The binder covers a surface of a DUF2442 domain-containing protein from Cyanophyceae that runs from a largely nonpolar helix near the N-terminus, across several strands and loops, to a pair of arginines. All structures and binding outcomes here are computed predictions, with no laboratory measurement behind them.

Target sequence: MVGLPDNGQFLEQYQRAIAAAKQASATEPKAVVASYDAASHLIVIRLNSGAVFSFSPDITQGLAGASAEDLAAVEITPSGAGLHWKELDADFSVPGLLGGRFGTRAWMIKLQEQWAGQQAS

Starting minibinder, 75 residues: SLPPGTILQIDGIRVRATAPEEYLDDLKKLLKEFAKYIIFVNVDENDDGTITVTAEFKSEVAAVAFLREILKILN

Predicted complex (target, then binder):
Amino acid sequence: MVGLPDNGQFLEQYQRAIAAAKQASATEPKAVVASYDAASHLIVIRLNSGAVFSFSPDITQGLAGASAEDLAAVEITPSGAGLHWKELDADFSVPGLLGGRFGTRAWMIKLQEQWAGQQAS
Amino acid sequence: SLPPGTILQIDGIRVRATAPEEYLDDLKKLLKEFAKYIIFVNVDENDDGTITVTAEFKSEVAAVAFLREILKILN
Repeated sequence: MVGLPDNGQFLEQYQRAIAAAKQASATEPKAVVASYDAASHLIVIRLNSGAVFSFSPDITQGLAGASAEDLAAVEITPSGAGLHWKELDADFSVPGLLGGRFGTRAWMIKLQEQWAGQQAS
Repeated sequence: SLPPGTILQIDGIRVRATAPEEYLDDLKKLLKEFAKYIIFVNVDENDDGTITVTAEFKSEVAAVAFLREILKILN
């Protein structure tokens, strides 16, 4: 038995967390379809809103340089809030991707430096 | 009594926790302790000095237990 039995403080916080999740769920984007389009070399996500979002695996930590077979094996988590590539051990949140987070802070800094270097010619 | 900027959410098997980035190492340790119960985990480093952990578990019981341990860390 995973016990939370007599902690009234925990129960209060647990109920607040349920309410917060319900509130956020009303507007939170969730993936309903995820795929890799080899012709365009893009990960493509359809959201529950009907919007479609796509991004390059080449800018994405853990996906850059991966095979088409491994990229195609993208899975949506049960909640629709996450994407998972099992063979690449890569996990991304849908809100994070929509916010432009394609990796850790260090990854994004390195990527931005590469962009700046390409413009310097 | 929770740290400023803390947001905790639970929905079935899913827990989402935003907390000040100083808690990152404690939350990573907790994620390792729960590794066999997790089907998905992501840690986002937000621009405002917070981090967001999103985890989905094999059972609701595991998700509730994870939330309980987060509250021990944050209090």

Every replacement is in the binder. Each variant is compared with the reference, the best design up to that point, and its replacements carry forward only if it becomes the new reference.

## Variant 1: positions 38 and 67

The replacements are p.Ile38Met, at a loop position with no steady target contact, and p.Leu67Phe, in the second helix, where leucine rests against target Phe10 and Tyr14. The pair is predicted to be beneficial and becomes the reference.

Phe67 keeps both partners and adds target Gln13 and Ala17, while Met38 stays unengaged. The larger ring probably covers the target helix better, although neither replacement is tested alone.

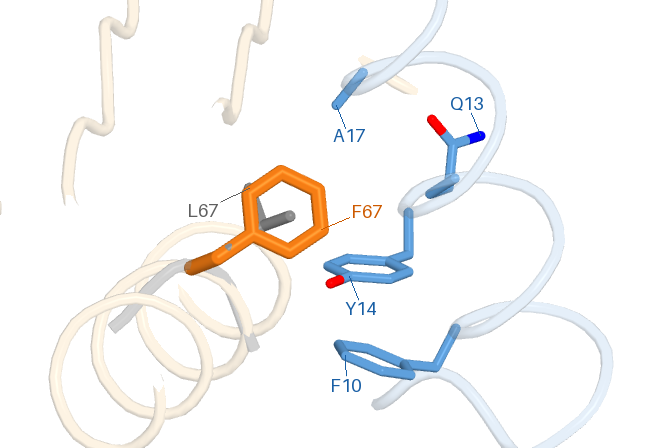
Binder p.Leu67Phe, old side chain gray and new orange, with target Phe10, Gln13, Tyr14 and Ala17 in blue. These views use one predicted model apiece and draw its polar contacts as dashes; some don't hold up in repeat predictions, and the text doesn't count them.

## Variant 2: positions 35 and 41

Here p.Ala35Lys changes a first-helix residue with no lasting contact, and p.Val41Met a third-strand residue that grazes target Asp91. Predicted to be beneficial, this variant takes over as the reference.

Lys35 forms a salt bridge with target Asp89, and the Met41 backbone hydrogen-bonds to target Asp91. Either link to this acidic patch could explain the gain.

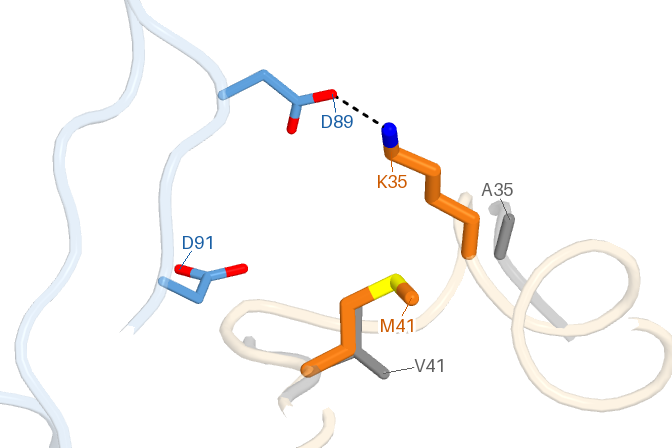
Binder p.Val41Met and p.Ala35Lys with target Asp89 and Asp91.

## Variant 3: positions 8 and 44

This variant combines p.Leu8Lys and p.Asp44Asn. First-strand Leu8 brushes target Ala17 and Ala20; third-strand Asp44 hydrogen-bonds to target Ser93 and pairs with target Arg101. The result is predicted to be strongly deleterious.

Asn44 keeps the hydrogen bond but loses the salt bridge, Lys8 makes no steady contact, and binder Ile10 leaves target Ile18. Removing the acid, adding charge beside a nonpolar helix, or both may be responsible.

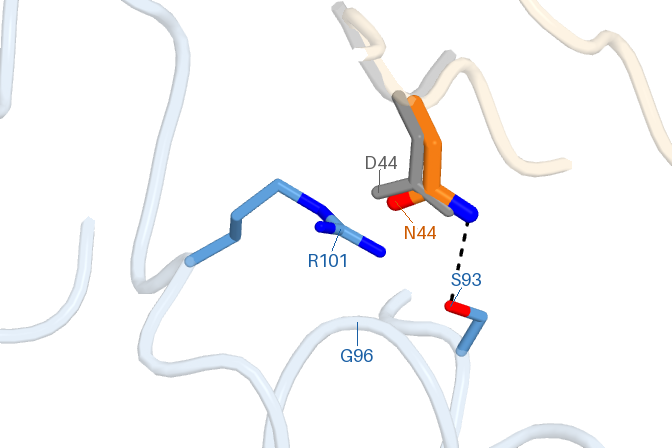
Binder p.Asp44Asn with target Ser93, Gly96 and Arg101.

## Variant 4: positions 8 and 45

With p.Leu8Pro, at the same lightly engaged leucine, comes p.Glu45Asp, which shortens a third-strand acid paired with target Arg105. The combination is predicted to be neutral.

Asp45 retains that salt bridge, and its backbone bonds to target Arg101, perhaps offsetting the loss of binder Asp44's salt bridge. Pro8 still only skims the target helix.

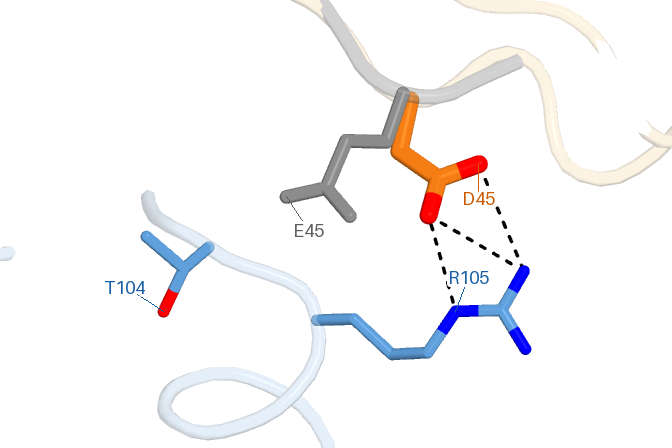
Binder p.Glu45Asp beside target Thr104 and Arg105.

## Variant 5: positions 10 and 56

The replacements are p.Ile10Leu and p.Glu56Gln. First-strand Ile10 nestles against target Tyr14, Ala17 and Ile18, sharing a backbone hydrogen bond with that alanine. Fourth-strand Glu56 hydrogen-bonds to target Thr77 and Ser79. A strongly deleterious effect is predicted.

Leu10 touches only target Ile18 and loses the backbone bond, whereas Gln56 still bonds to both partners. This suggests, without proving, that leucine's different branching fits poorly.

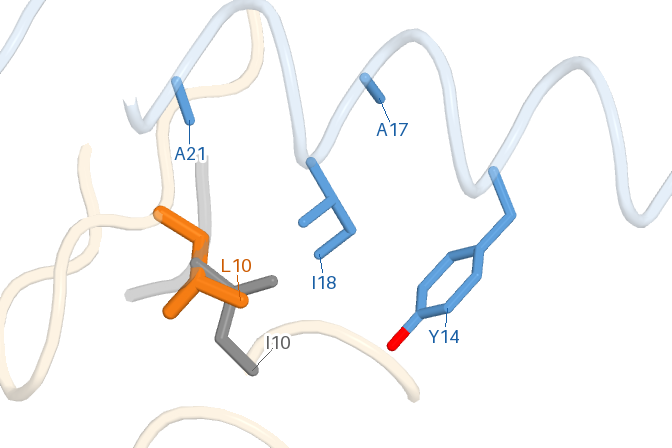
Binder p.Ile10Leu with target Tyr14, Ala17, Ile18 and Ala21.

## Variant 6: positions 9 and 42

In the first strand, p.Gln9Trp enlarges a residue lying against target Ala20 and Ala21; in the third, p.Asn42Lys alters one touching target Phe92. Together they are predicted to be strongly deleterious.

The binder cannot be placed reliably on the target, so no contacts explain the result. Tryptophan's bulk and lysine's charge are both possible causes.

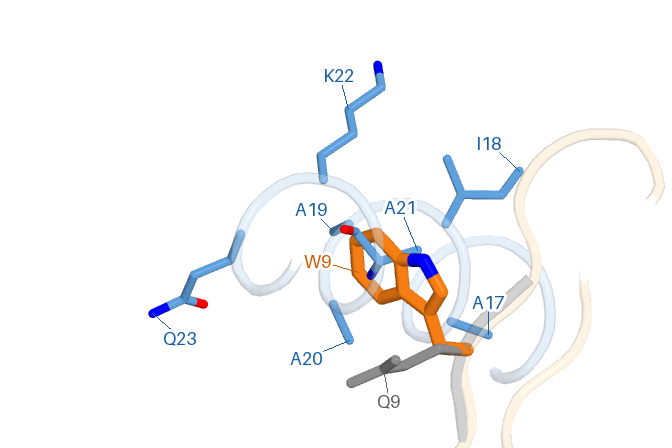
Binder p.Gln9Trp laid onto the reference pose, with target Ala17 through Gln23.

## Variant 7: position 56

On its own, p.Glu56Asn shortens and neutralizes the side chain bonded to target Thr77 and Ser79. It is predicted to be neutral.

Asn56 loses those bonds, and binder Ile13 and Ile39 come away from target Pro78. These loop contacts apparently contribute little net benefit.

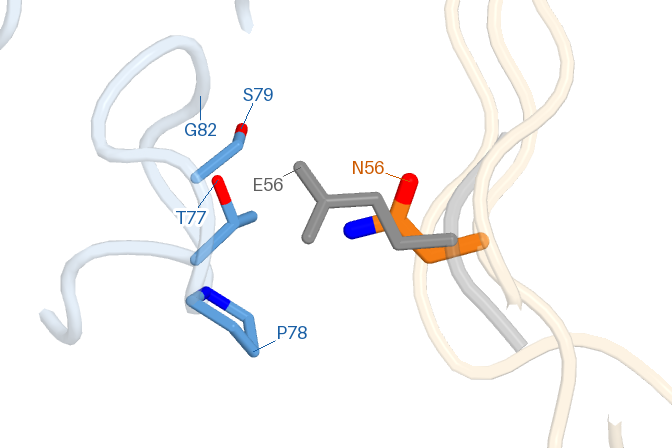
Binder p.Glu56Asn with target Thr77, Pro78, Ser79 and Gly82.

## Variant 8: positions 9 and 46

Now p.Gln9Trp, facing target Ala20 and Ala21, accompanies p.Asn46Ile, at a third-strand residue whose backbone bonds to target Arg105. This pairing is predicted to be deleterious.

Both positions keep their contacts, although binder Glu45 loses its bond to the backbone of target Arg105. The contacts do not clearly explain the decline or show which replacement causes it.

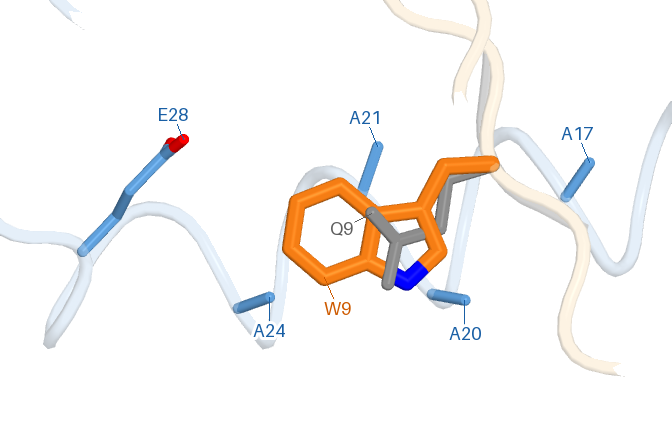
Binder p.Gln9Trp with target Ala17, Ala20, Ala21, Ala24 and Glu28.

## Variant 9: positions 46 and 56

Here p.Asn46Val changes the residue bonded to target Arg105, while p.Glu56Lys reverses the charge facing target Thr77 and Ser79. The variant is predicted to be strongly deleterious.

Val46 loses the backbone bond, and Lys56 merely leans on target Pro78. Binder Ile13 and Ile39 leave that proline, and binder Arg14 parts from target Glu28. Such scattered losses suggest a shifted binder, for which either replacement may be responsible.

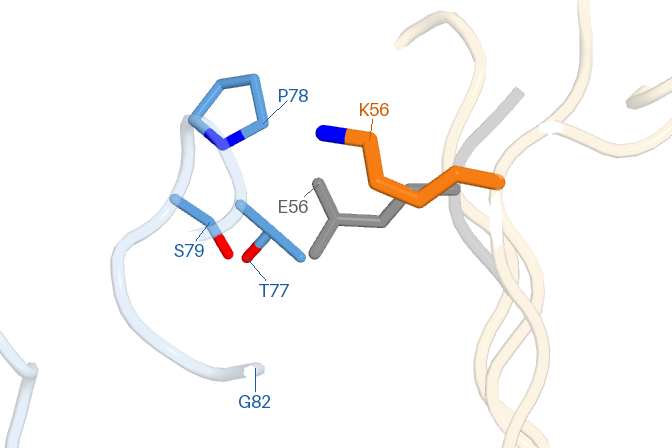
Binder p.Glu56Lys with target Thr77, Pro78, Ser79 and Gly82.

## Variant 10: positions 40 and 71

This variant carries p.Phe40Tyr and p.Leu71Phe. Third-strand Phe40 sits among target Thr77, Gly82, Leu83, Asp91 and Phe92; second-helix Leu71 meets target Phe10 and Gln13. The predicted effect is neutral.

Both rings preserve the packing. Tyr40 adds hydrogen bonds to the backbone of target Phe92 and Ser93, and Phe71 reaches target Gln9. Binder Met41 loses its bond to target Asp91, which may cancel the gains.

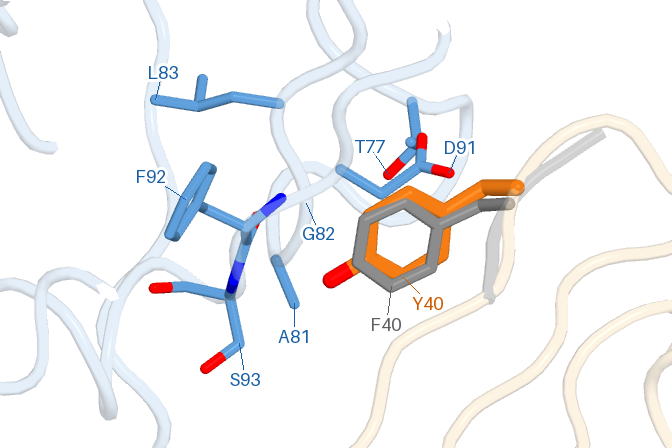
Binder p.Phe40Tyr with target Thr77, Gly82, Leu83, Asp91, Phe92 and Ser93.

## Variant 11: position 10

The replacement p.Ile10Val trims the side chain lying against target Tyr14, Ala17 and Ile18. The trim is predicted to be neutral.

Val10 gives up target Ile18 but keeps the other partners and the backbone bond. Valine branches at the beta carbon like isoleucine, which probably preserves the strand's fit.

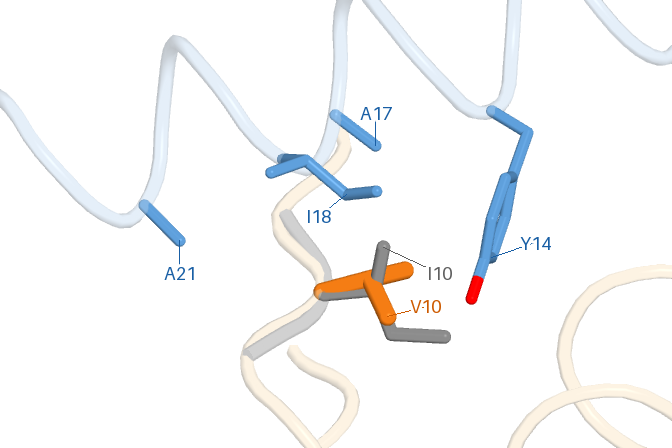
Binder p.Ile10Val with target Tyr14, Ala17, Ile18 and Ala21.

## Variant 12: positions 2 and 45

Near the N-terminus, p.Leu2Asn alters a loop residue touching target Gln13, while p.Glu45Gln removes the charge paired with target Arg105. Jointly they are predicted to be neutral.

Asn2 trades packing for a hydrogen bond to the same glutamine. Gln45 loses the salt bridge but still lies along the arginine and bonds to its backbone, which may suffice.

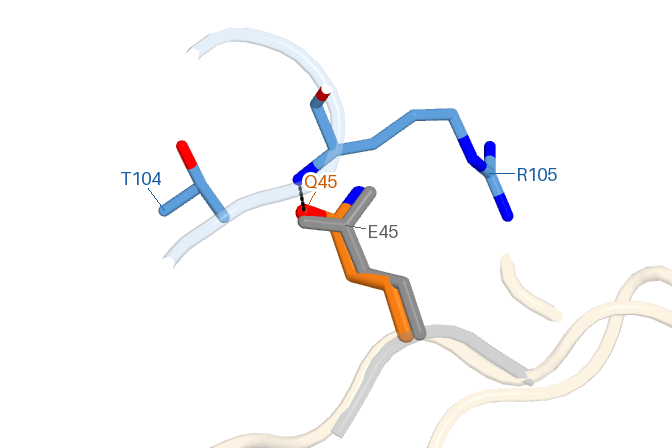
Binder p.Glu45Gln beside target Thr104 and Arg105.

## Variant 13: position 14

In the second strand, p.Arg14Phe replaces an arginine that forms a salt bridge with target Glu28. The change is predicted to be beneficial, giving a new reference.

Phe14 gives up the bridge and settles against target Ser79. A ring covering this loop may be worth more than a second ion pair to target Glu28, which binder Arg16 already engages.

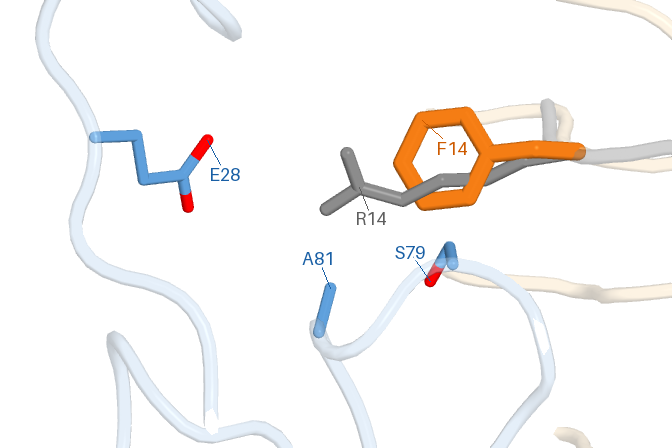
Binder p.Arg14Phe with target Glu28, Ser79 and Ala81.

## Variant 14: position 13

In the adjoining loop, p.Ile13Tyr replaces a residue resting on target Pro78. The prediction is neutral.

Tyr13 has no persistent target contact, again suggesting that this contact with the proline is dispensable.

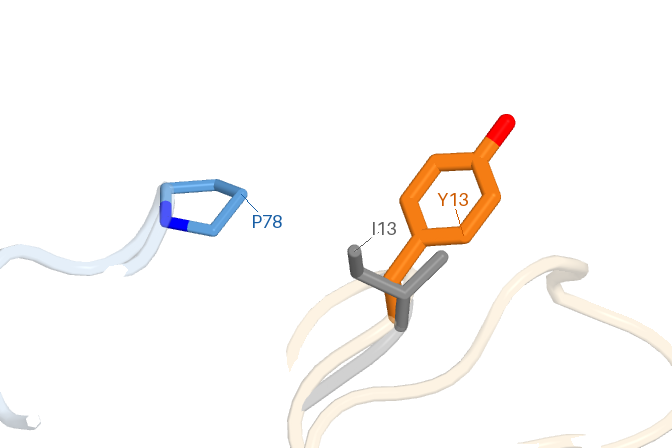
Binder p.Ile13Tyr with target Pro78.

## Variant 15: position 68

Second-helix Arg68 lies against target Phe10, and p.Arg68Val makes it short and uncharged. This is predicted to be neutral.

Val68 touches the same ring, so nonpolar contact seems sufficient here.

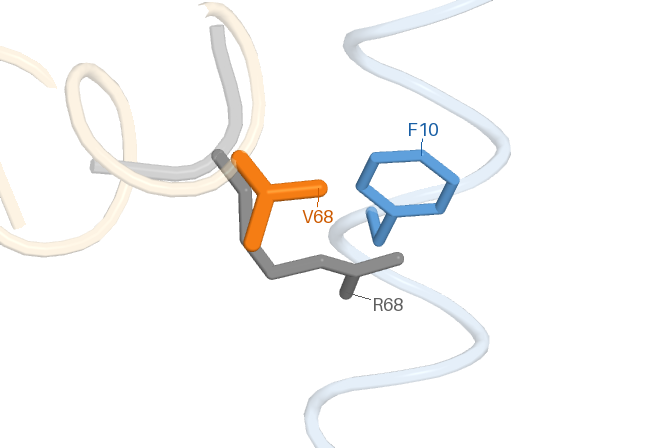
Binder p.Arg68Val with target Phe10.

## Variant 16: positions 10 and 14

Here p.Ile10Tyr enlarges the residue facing target Tyr14, Ala17 and Ile18, and p.Phe14Lys removes the ring on target Ser79. The two are predicted to be deleterious.

Tyr10 keeps the packing and backbone bond, but Lys14 only grazes target Glu28, Ser79 and Ala81. Losing the phenylalanine is a likely cause, though a cost from tyrosine cannot be excluded.

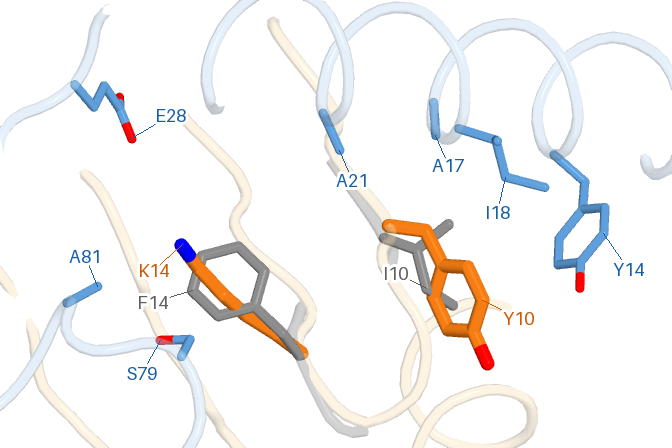
Binder p.Ile10Tyr and p.Phe14Lys with target Tyr14, Ala17, Ile18, Glu28, Ser79 and Ala81.

## Variant 17: position 2

In the current reference, Leu2 makes only glancing contact with target Gln13. Its replacement, p.Leu2Phe, is predicted to be neutral.

Phe2 rests more fully on that glutamine, but a contact so near the chain's end probably adds little.

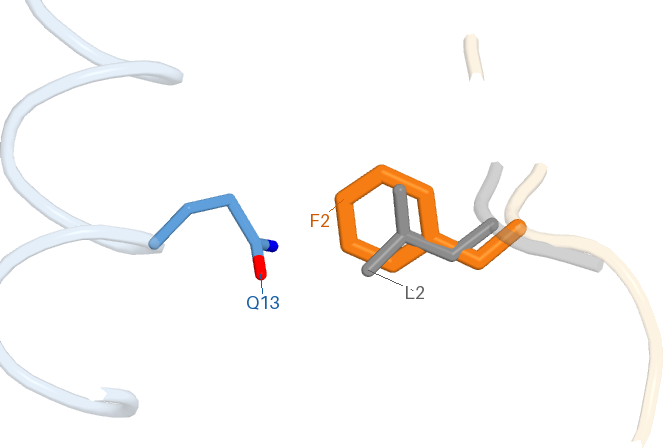
Binder p.Leu2Phe with target Gln13.

## What the target wants

The best design is variant 13, which carries p.Arg14Phe, p.Ala35Lys, p.Ile38Met, p.Val41Met and p.Leu67Phe. It is predicted to be far better than the start, with a confidently modelled interface.

Final sequence: SLPPGTILQIDGIFVRATAPEEYLDDLKKLLKEFKKYMIFMNVDENDDGTITVTAEFKSEVAAVAFFREILKILN

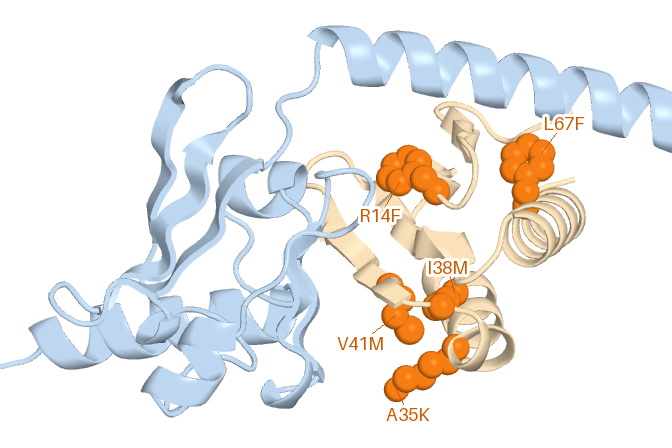
The final complex, target pale blue and binder pale orange, with side chains that differ from the start as orange spheres.

Along the target's N-terminal helix, the predictions favor nonpolar coverage: isoleucine or valine at binder position 10, with its backbone bond intact, and probably phenylalanine at 67. Across the strands and loops, they favor phenylalanine at 14, the only gain traced to a single replacement, and accept phenylalanine or tyrosine at the extensively packed position 40.

The favored design also matches charges, with binder Arg16, Lys35 and Asp44 facing target Glu28, Asp89 and Arg101, respectively. Binder position 45 accepts an acid or glutamine against target Arg105, and positions 2, 13 and 68 tolerate the replacements tried.

The predictions argue for caution with lysine at binder positions 8, 14, 42 or 56, tryptophan at 9, leucine or tyrosine at 10, asparagine at 44, and isoleucine or valine at 46. Each appears only in deleterious pairs, so its individual cost remains uncertain.